# A nanobody against Spore-associated protein A

The nanobody covers a surface of Spore-associated protein A, from Actinomycetes, made mostly of strands and flanking loops. Exposed aromatic rings lie there among glycines and polar side chains.

Target sequence: MALTKGTVYLTYNSATGKNCVVTVRNSSGAALYMTAEVAVADTYPNSNVQDVGFYTSYAGPVYVNAAGKCVAWGGNIDYSGRWNGRSNCG

Starting nanobody: QVQLQESGGGLVQAGGSLRLSCAASGTTLSLYDAGWYRQAPGKEREFVATIFTSGRTYYADSVKGRFTISRDNAKNTVYLQMNSLKPEDTAVYYCAVVRLGGPYELYWGQGTQVTVSS

Computed backbone of the complex, before any changes:
């Protein structure tokens, strides 16, 4: 998912069954407000894993085991972010 | 519906002080991370300060020691105390809030003008 100042990536490791979210800036620099979040969609918010802080390059990685299930995920840079509530439904 | 309204801007001489307020309606601000941003004409919007829900603060290097962000949950308001103002601080100041967990609840104010004269 593209943001104004970066991109939120969702990846899947078939060996571990884990989904991974990283929010990556277009360019590194002074630390900015950044978030990365991932959850199993059907157990959101209880399954949600968050990384929130001021980062120079990226937020995350954050992981959830969602093999065969829908994923909820998102990220944010400088109070501008995107969320997808259902992805990768097996 | 959630609205953010900035106030407290104006014209001030260099070395002076202003206090900006960001009052929220339609939500409870204590649930949000809140920040101040500013934009001068012809420049990109730049980060000024953030206060996390925990009360922890973070400041841009250009304002550290001069600006203080705070929150009054009883008044549902975030403040920016700006001391030792410089002409370089002249900008429109915006507040922004985010409640994490999706869908994201992200809100921006309309802005308040701060003008610092020499």

All structures and binding effects here come from computer prediction, not laboratory tests. Numbering is sequential along each chain, not an antibody scheme. Each step mutates the parent, the best nanobody so far, which stays unchanged unless a replacement is named. Residues belong to the nanobody unless labelled as the target's.

## F52W/V97L

Q: Phe52 in CDR2 packs against target Tyr33, Val52, Gly53 and Phe54, while Val97 in CDR3 grazes target Tyr79. Is F52W/V97L neutral for binding?

A: No, it is predicted to be detrimental. No reliable pose emerges. Tryptophan may crowd the patch, but either mutation could be responsible.

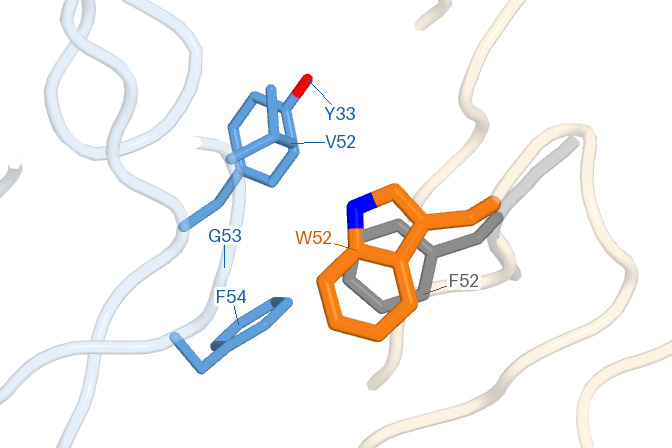
F52W beside target Tyr33, Val52, Gly53 and Phe54, with the old side chain gray, the new one orange and target residues blue. Only one of the repeated predictions is pictured each time, with dashes for its possible hydrogen bonds; only those that persist from model to model count as bonds in the text.

## G102Y

Q: The backbone of Gly102 in CDR3 hydrogen-bonds to target Tyr44. Would G102Y bind better or worse than the parent?

A: Neither; predicted binding is about the same. The bond persists, the ring meets target Tyr44 and Trp83, and Arg45 forms a salt bridge with target Asp78. Tyr104 loses some packing, perhaps cancelling these gains.

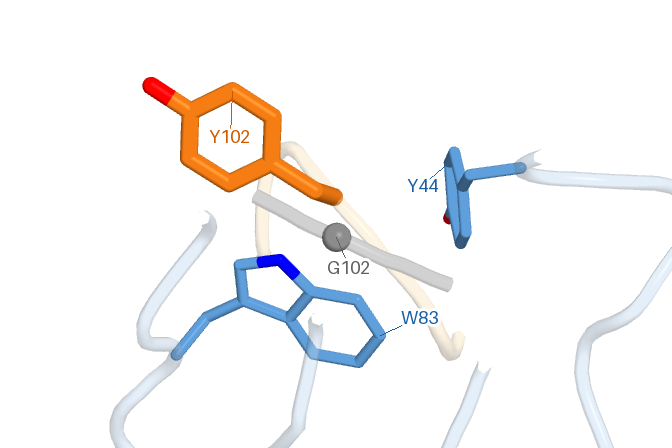
G102Y with target Tyr44 and Trp83.

## V98P/Y104I

Q: In CDR3, Val98 touches target Tyr33 and Tyr79. Tyr104 hydrogen-bonds to target Thr35, Glu37 and Gly75 and packs from target Gly81 to Trp83. Is V98P/Y104I harmful or helpful?

A: Harmful, the prediction says, and the nanobody cannot be placed confidently. Proline may distort the loop, and isoleucine lacks tyrosine's hydroxyl.

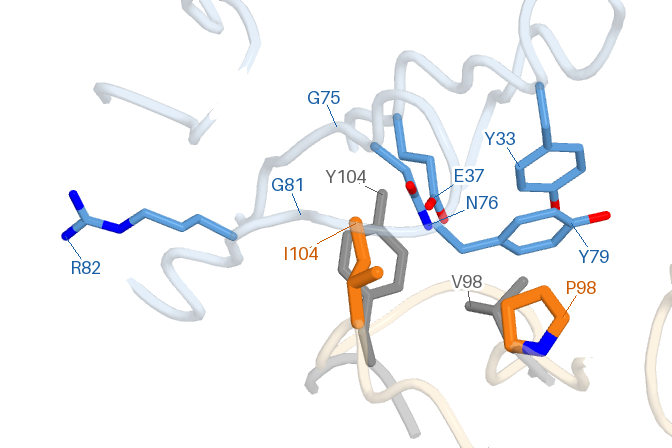
V98P/Y104I with target Tyr33, Glu37, Gly75 and Tyr79.

## G101Y/L106E

Q: In CDR3, Gly101's backbone hydrogen-bonds to target Glu37, and Leu106 rests on target Tyr79. Is G101Y/L106E a neutral change?

A: No, it brings a large predicted benefit and becomes the parent. Glu106 still rests on target Tyr79, adding contact with target Ser80 and a hydrogen bond to target Gly81's backbone. Tyr101 only brushes the surface near target Tyr44. Leu100 gains a backbone bond to target Gln50, and Pro103 meets target Trp83. The loop seems to settle differently, though this step cannot divide the credit.

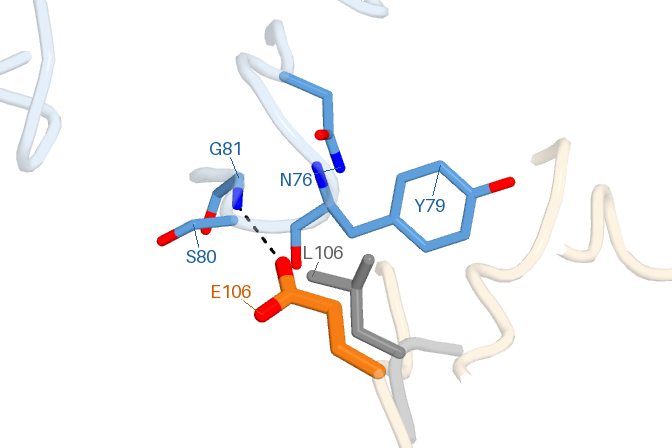
L106E with target Asn76, Tyr79, Ser80 and Gly81.

## A34Y

Q: Ala34 in CDR1 hydrogen-bonds through its backbone to target Tyr79. Would A34Y bind better or worse?

A: Worse, as modelled. The bond survives, but the ring adds no contact and Glu106 loses its packing on target Tyr79. The extra bulk may disturb nearby residues.

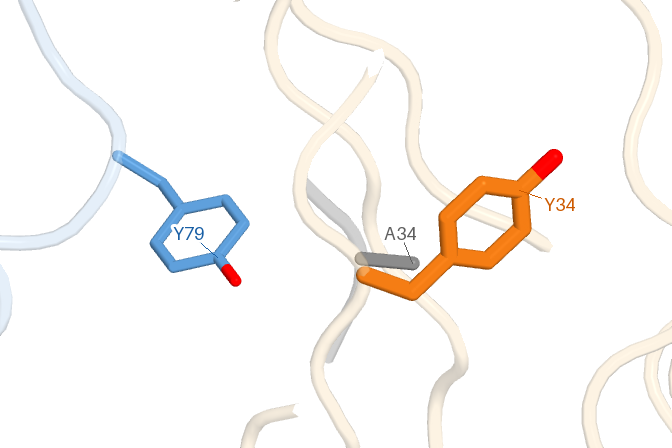
A34Y with target Tyr79.

## G102P/Y104F

Q: Gly102's backbone bonds to target Tyr44, while Tyr104 bonds to target Glu37 and lies over target Gly74 and Gly75. Does G102P/Y104F harm or help the complex?

A: It is predicted to harm it. Pro102 merely packs on target Tyr44, and Phe104 shifts toward target Asn76. Each mutation removes a hydrogen-bond donor, a plausible cost.

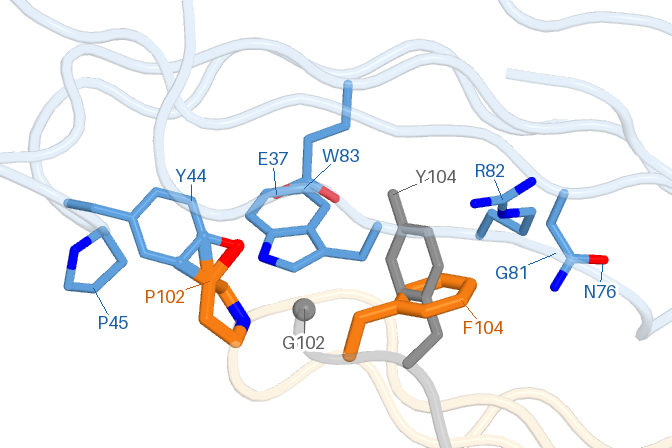
G102P/Y104F with target Glu37, Tyr44, Asn76 and Trp83.

## A34I/F52N

Q: Ala34's backbone bonds to target Tyr79, and Phe52 sits against target Tyr33, Val52 and Phe54. Is A34I/F52N neutral?

A: No, it is computed to be very detrimental, with no dependable pose. Polar asparagine probably suits that hydrophobic patch poorly, and isoleucine may also be too bulky.

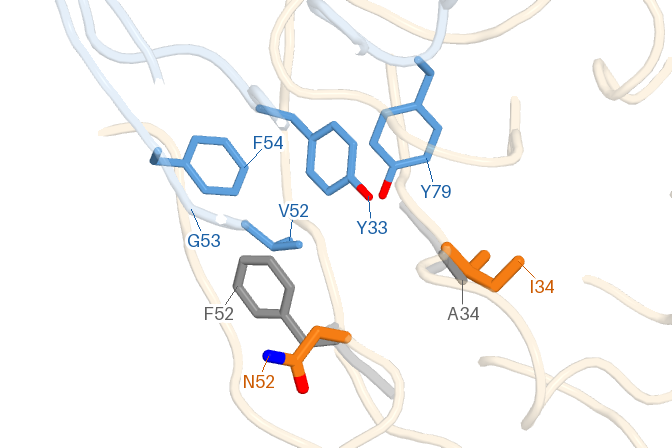
A34I/F52N overlaid on the parent's pose, with target Tyr33, Val52, Phe54 and Tyr79.

## Y58D/A96G

Q: Tyr58 in CDR2 contacts target Ala31 and Phe54, and Ala96 in CDR3 contacts target Tyr79. Would Y58D/A96G bind better or worse?

A: Far worse, by prediction. Asp58 hardly reaches target Phe54. Gly96 gains a backbone bond to target Tyr79, but Ala34 and Gly35 lose theirs, and Tyr37 loses its bond to target Asp78. Both aromatic sites seem to loosen.

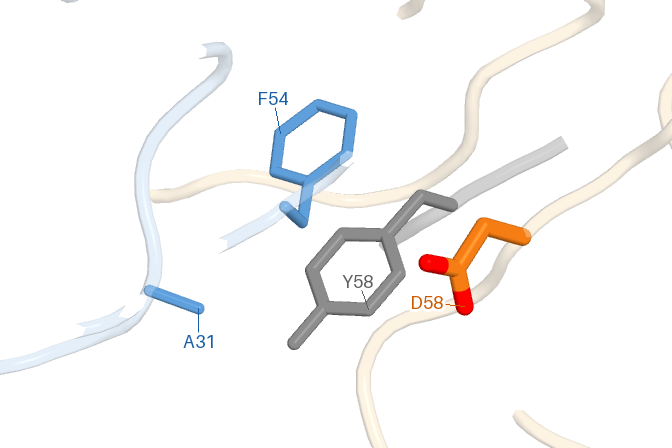
Y58D with target Ala31 and Phe54.

## L100W

Q: Leu100 in CDR3 makes a backbone hydrogen bond to target Gln50. Is L100W harmful or helpful?

A: It is expected to be harmful. Trp100 packs on target Gln50 without that bond, and Tyr104 trades its bond to target Glu37 for one to target Asn76. The large ring probably displaces the loop.

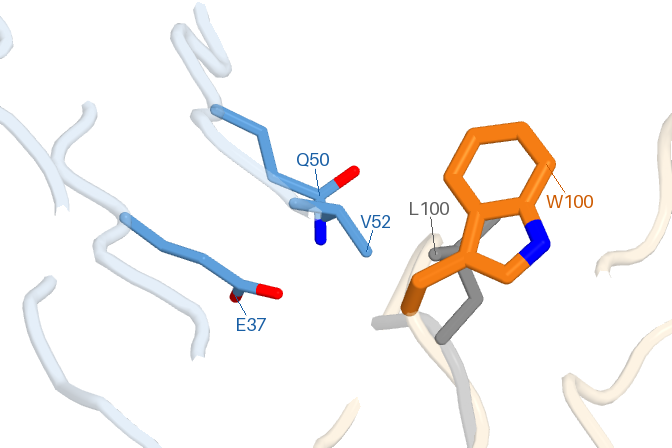
L100W with target Glu37, Gln50 and Val52.

## T28I

Q: Thr28 in CDR1 has no lasting contact with the target. Is T28I neutral for binding?

A: No, it is predicted to be beneficial and becomes the parent. Ile28 makes no steady contact either, and Phe52 stops touching target Gly53. The contacts do not explain the gain.

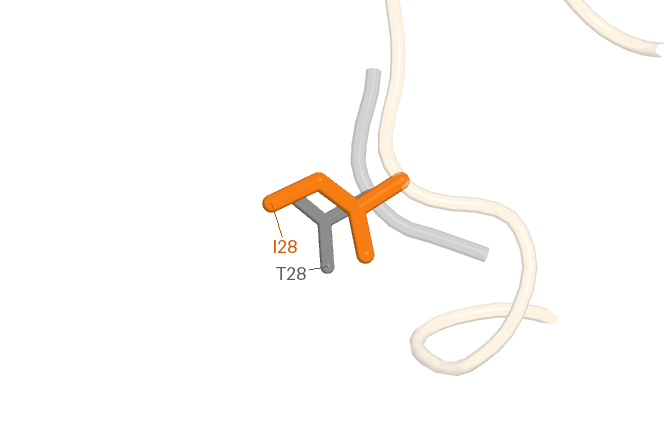
T28I, with no target residue near enough to draw.

## L100T

Q: In this parent, Leu100 packs on target Thr35 and Val52 and bonds to target Gln50. Would L100T bind better or worse?

A: Predicted binding is worse. Thr100 keeps the backbone bond and touches target Val52 but not target Thr35, while Pro103 leaves target Trp83. Threonine seems too short to fill the space.

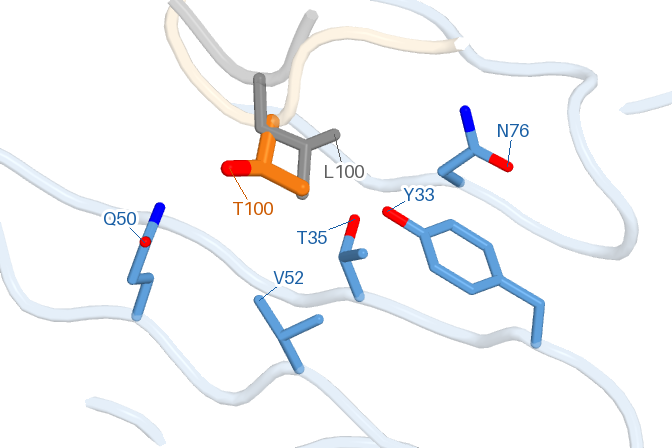
L100T with target Thr35, Gln50 and Val52.

## L100Y

Q: Is L100Y, replacing the same leucine against target Thr35 and Val52, harmful or helpful?

A: Very harmful, as computed. Tyr100 keeps only the backbone bond to target Gln50, and Tyr101 loses target Pro45. With smaller and larger replacements both faring worse, leucine's size and shape probably matter.

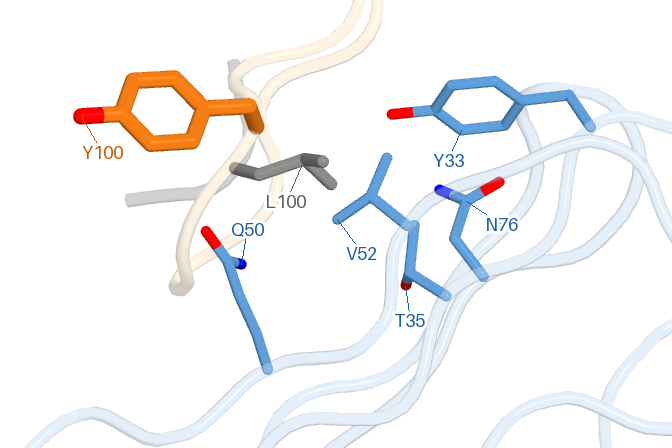
L100Y with target Thr35, Gln50 and Val52.

## P103V/E106M

Q: Pro103 in CDR3 leans on target Trp83. Glu106 packs on target Tyr79 and Ser80 and hydrogen-bonds to target Asn76 and Gly81. Is P103V/E106M neutral?

A: No, a large loss is predicted. Val103 touches more of the target, but Met106 keeps only the packing. Losing glutamate's bonds, proline's rigidity or both may be the cause.

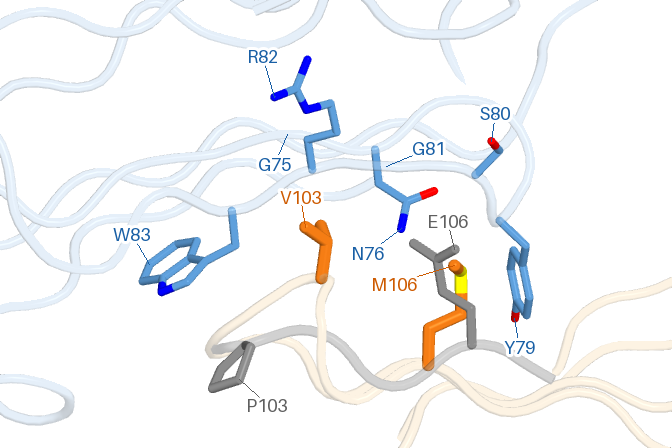
P103V/E106M with target Asn76, Tyr79, Gly81 and Trp83.

## S54T/E106N

Q: Ser54 in CDR2 makes no steady contact, while Glu106 bonds to target Asn76 and Gly81. Would S54T/E106N bind better or worse?

A: Worse, in the prediction. Thr54 also lacks steady contact, Asn106 bonds only to target Tyr79's backbone, and Leu100 loses its packing. The shorter side chain at 106 may shift the loop, though S54T could contribute.

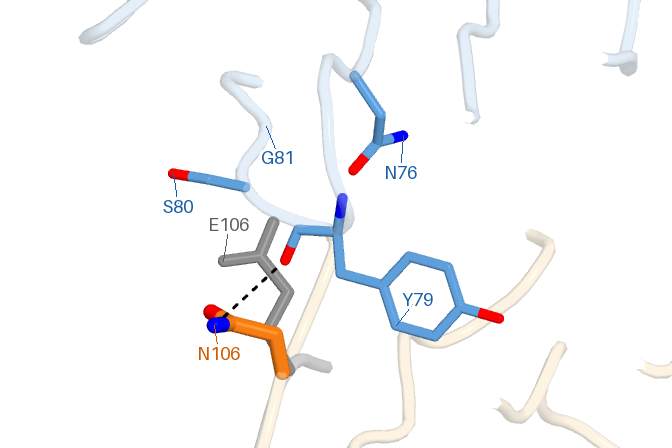
E106N with target Asn76, Tyr79, Ser80 and Gly81.

## Y104F

Q: Tyr104 hydrogen-bonds to target Glu37 and packs on target Gly74, Gly75, Arg82 and Trp83. Is Y104F harmful or helpful?

A: It is predicted to be very harmful. Phe104 loses the bond and moves toward target Asn76 and Gly81, and Leu100 loses its bond to target Gln50. Only a hydroxyl is removed, so that group probably anchors the ring.

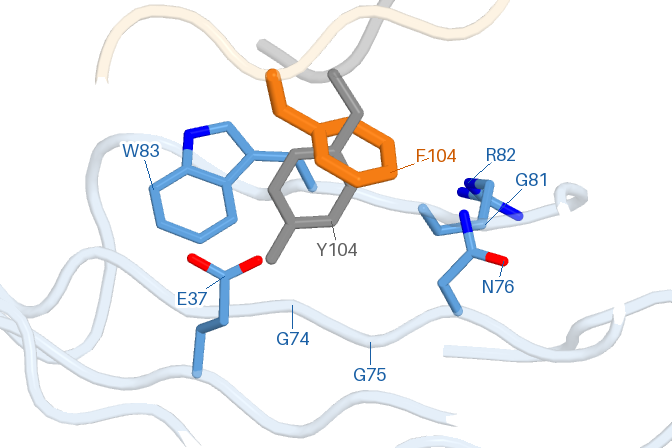
Y104F with target Glu37, Gly74, Gly75, Asn76 and Trp83.

## Y101G

Q: Tyr101 now packs on target Tyr44 and Pro45. Is the reversion Y101G neutral?

A: No, it is modelled as detrimental. Gly101 regains its backbone bond to target Glu37, but the ring's packing and Leu100's bond to target Gln50 disappear. Tyr101 therefore appears to contribute in its own right.

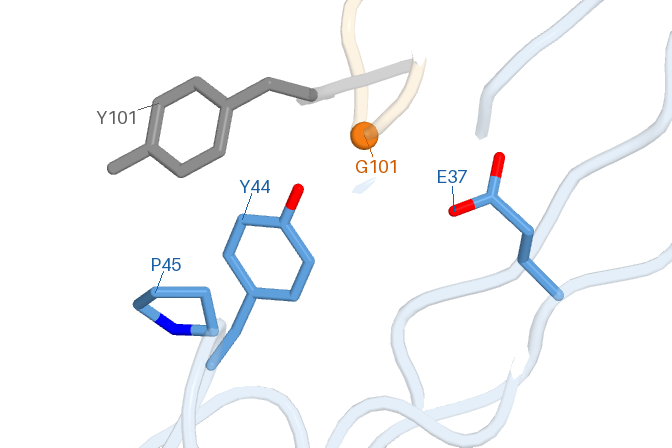
Y101G with target Glu37, Tyr44 and Pro45.

## P103K/Y104I

Q: Pro103 and Tyr104 both touch target Trp83, and Tyr104 bonds to target Glu37. Would P103K/Y104I bind better or worse?

A: Much worse, by prediction. Lys103 only skims target Trp83, and Ile104 still packs but cannot make the bond. The missing hydroxyl is a likely factor, possibly alongside the lost proline.

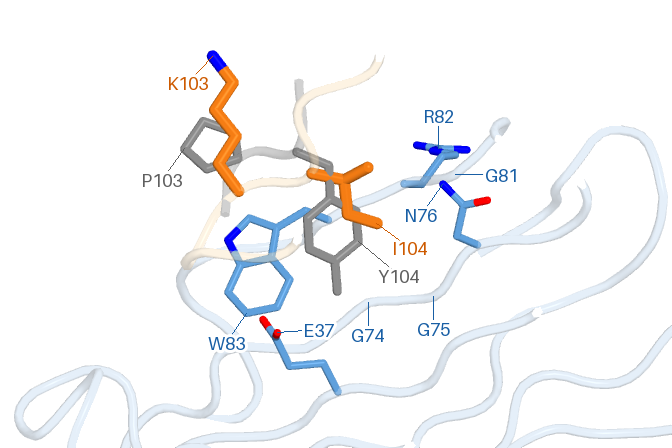
P103K/Y104I with target Glu37, Gly75, Arg82 and Trp83.

## G102P/E106N

Q: Gly102 bonds to target Tyr44, and Glu106 to target Asn76 and Gly81. Does G102P/E106N harm or help?

A: Harm is predicted. Asn106 keeps both bonds, but Pro102 exchanges its bond for packing on target Tyr44 and Pro45. Pro103 and Tyr104 lose contacts, suggesting that one or both mutations reshape the loop.

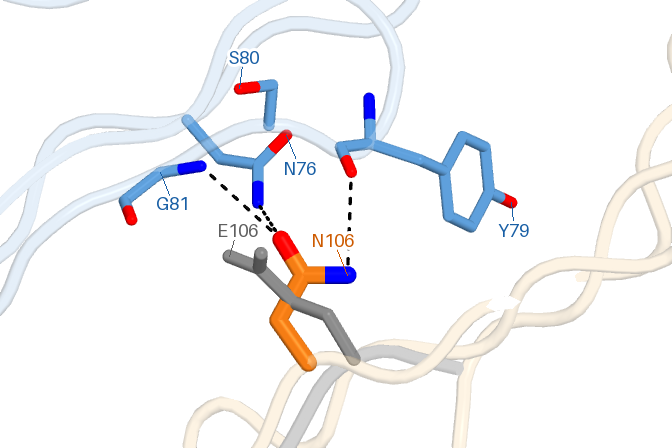
E106N with target Asn76, Tyr79, Ser80 and Gly81.

## The design with T28I/G101Y/L106E

The best design overall carries these three mutations. It is predicted to bind far better than the starting nanobody, with moderate confidence in the interface.

Final sequence: QVQLQESGGGLVQAGGSLRLSCAASGTILSLYDAGWYRQAPGKEREFVATIFTSGRTYYADSVKGRFTISRDNAKNTVYLQMNSLKPEDTAVYYCAVVRLYGPYEEYWGQGTQVTVSS

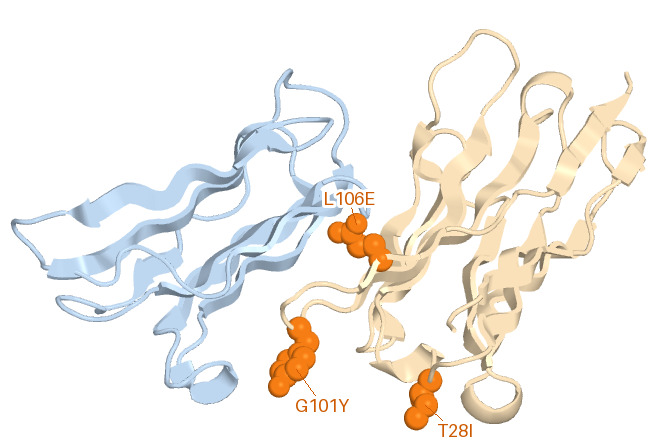
The final complex, with the target pale blue, the nanobody pale orange and mutated side chains as orange spheres.

## What this target wants

The predictions favor a CDR3 combining packing with well-placed hydrogen bonds. The clearest preferences are tyrosine at 104, bonding to target Glu37; leucine at 100, against target Thr35 and Val52; and tyrosine at 101, on target Tyr44 and Pro45. Isoleucine at 28 is also favored, for unclear reasons.

Glu106, bonding to target Asn76 and Gly81, and Pro103, on target Trp83, look worth keeping, although neither is varied alone. The same caveat applies to the aromatic Phe52 and Tyr58 around target Phe54, and to Ala96 and Val98 beside target Tyr79. Position 102 accepts glycine or tyrosine, both able to bond through the backbone.

The predictions argue against removing the hydroxyl at 104, resizing 100 or enlarging Ala34 and, less certainly, against proline at 98 or 102 and small polar residues at 52 or 58.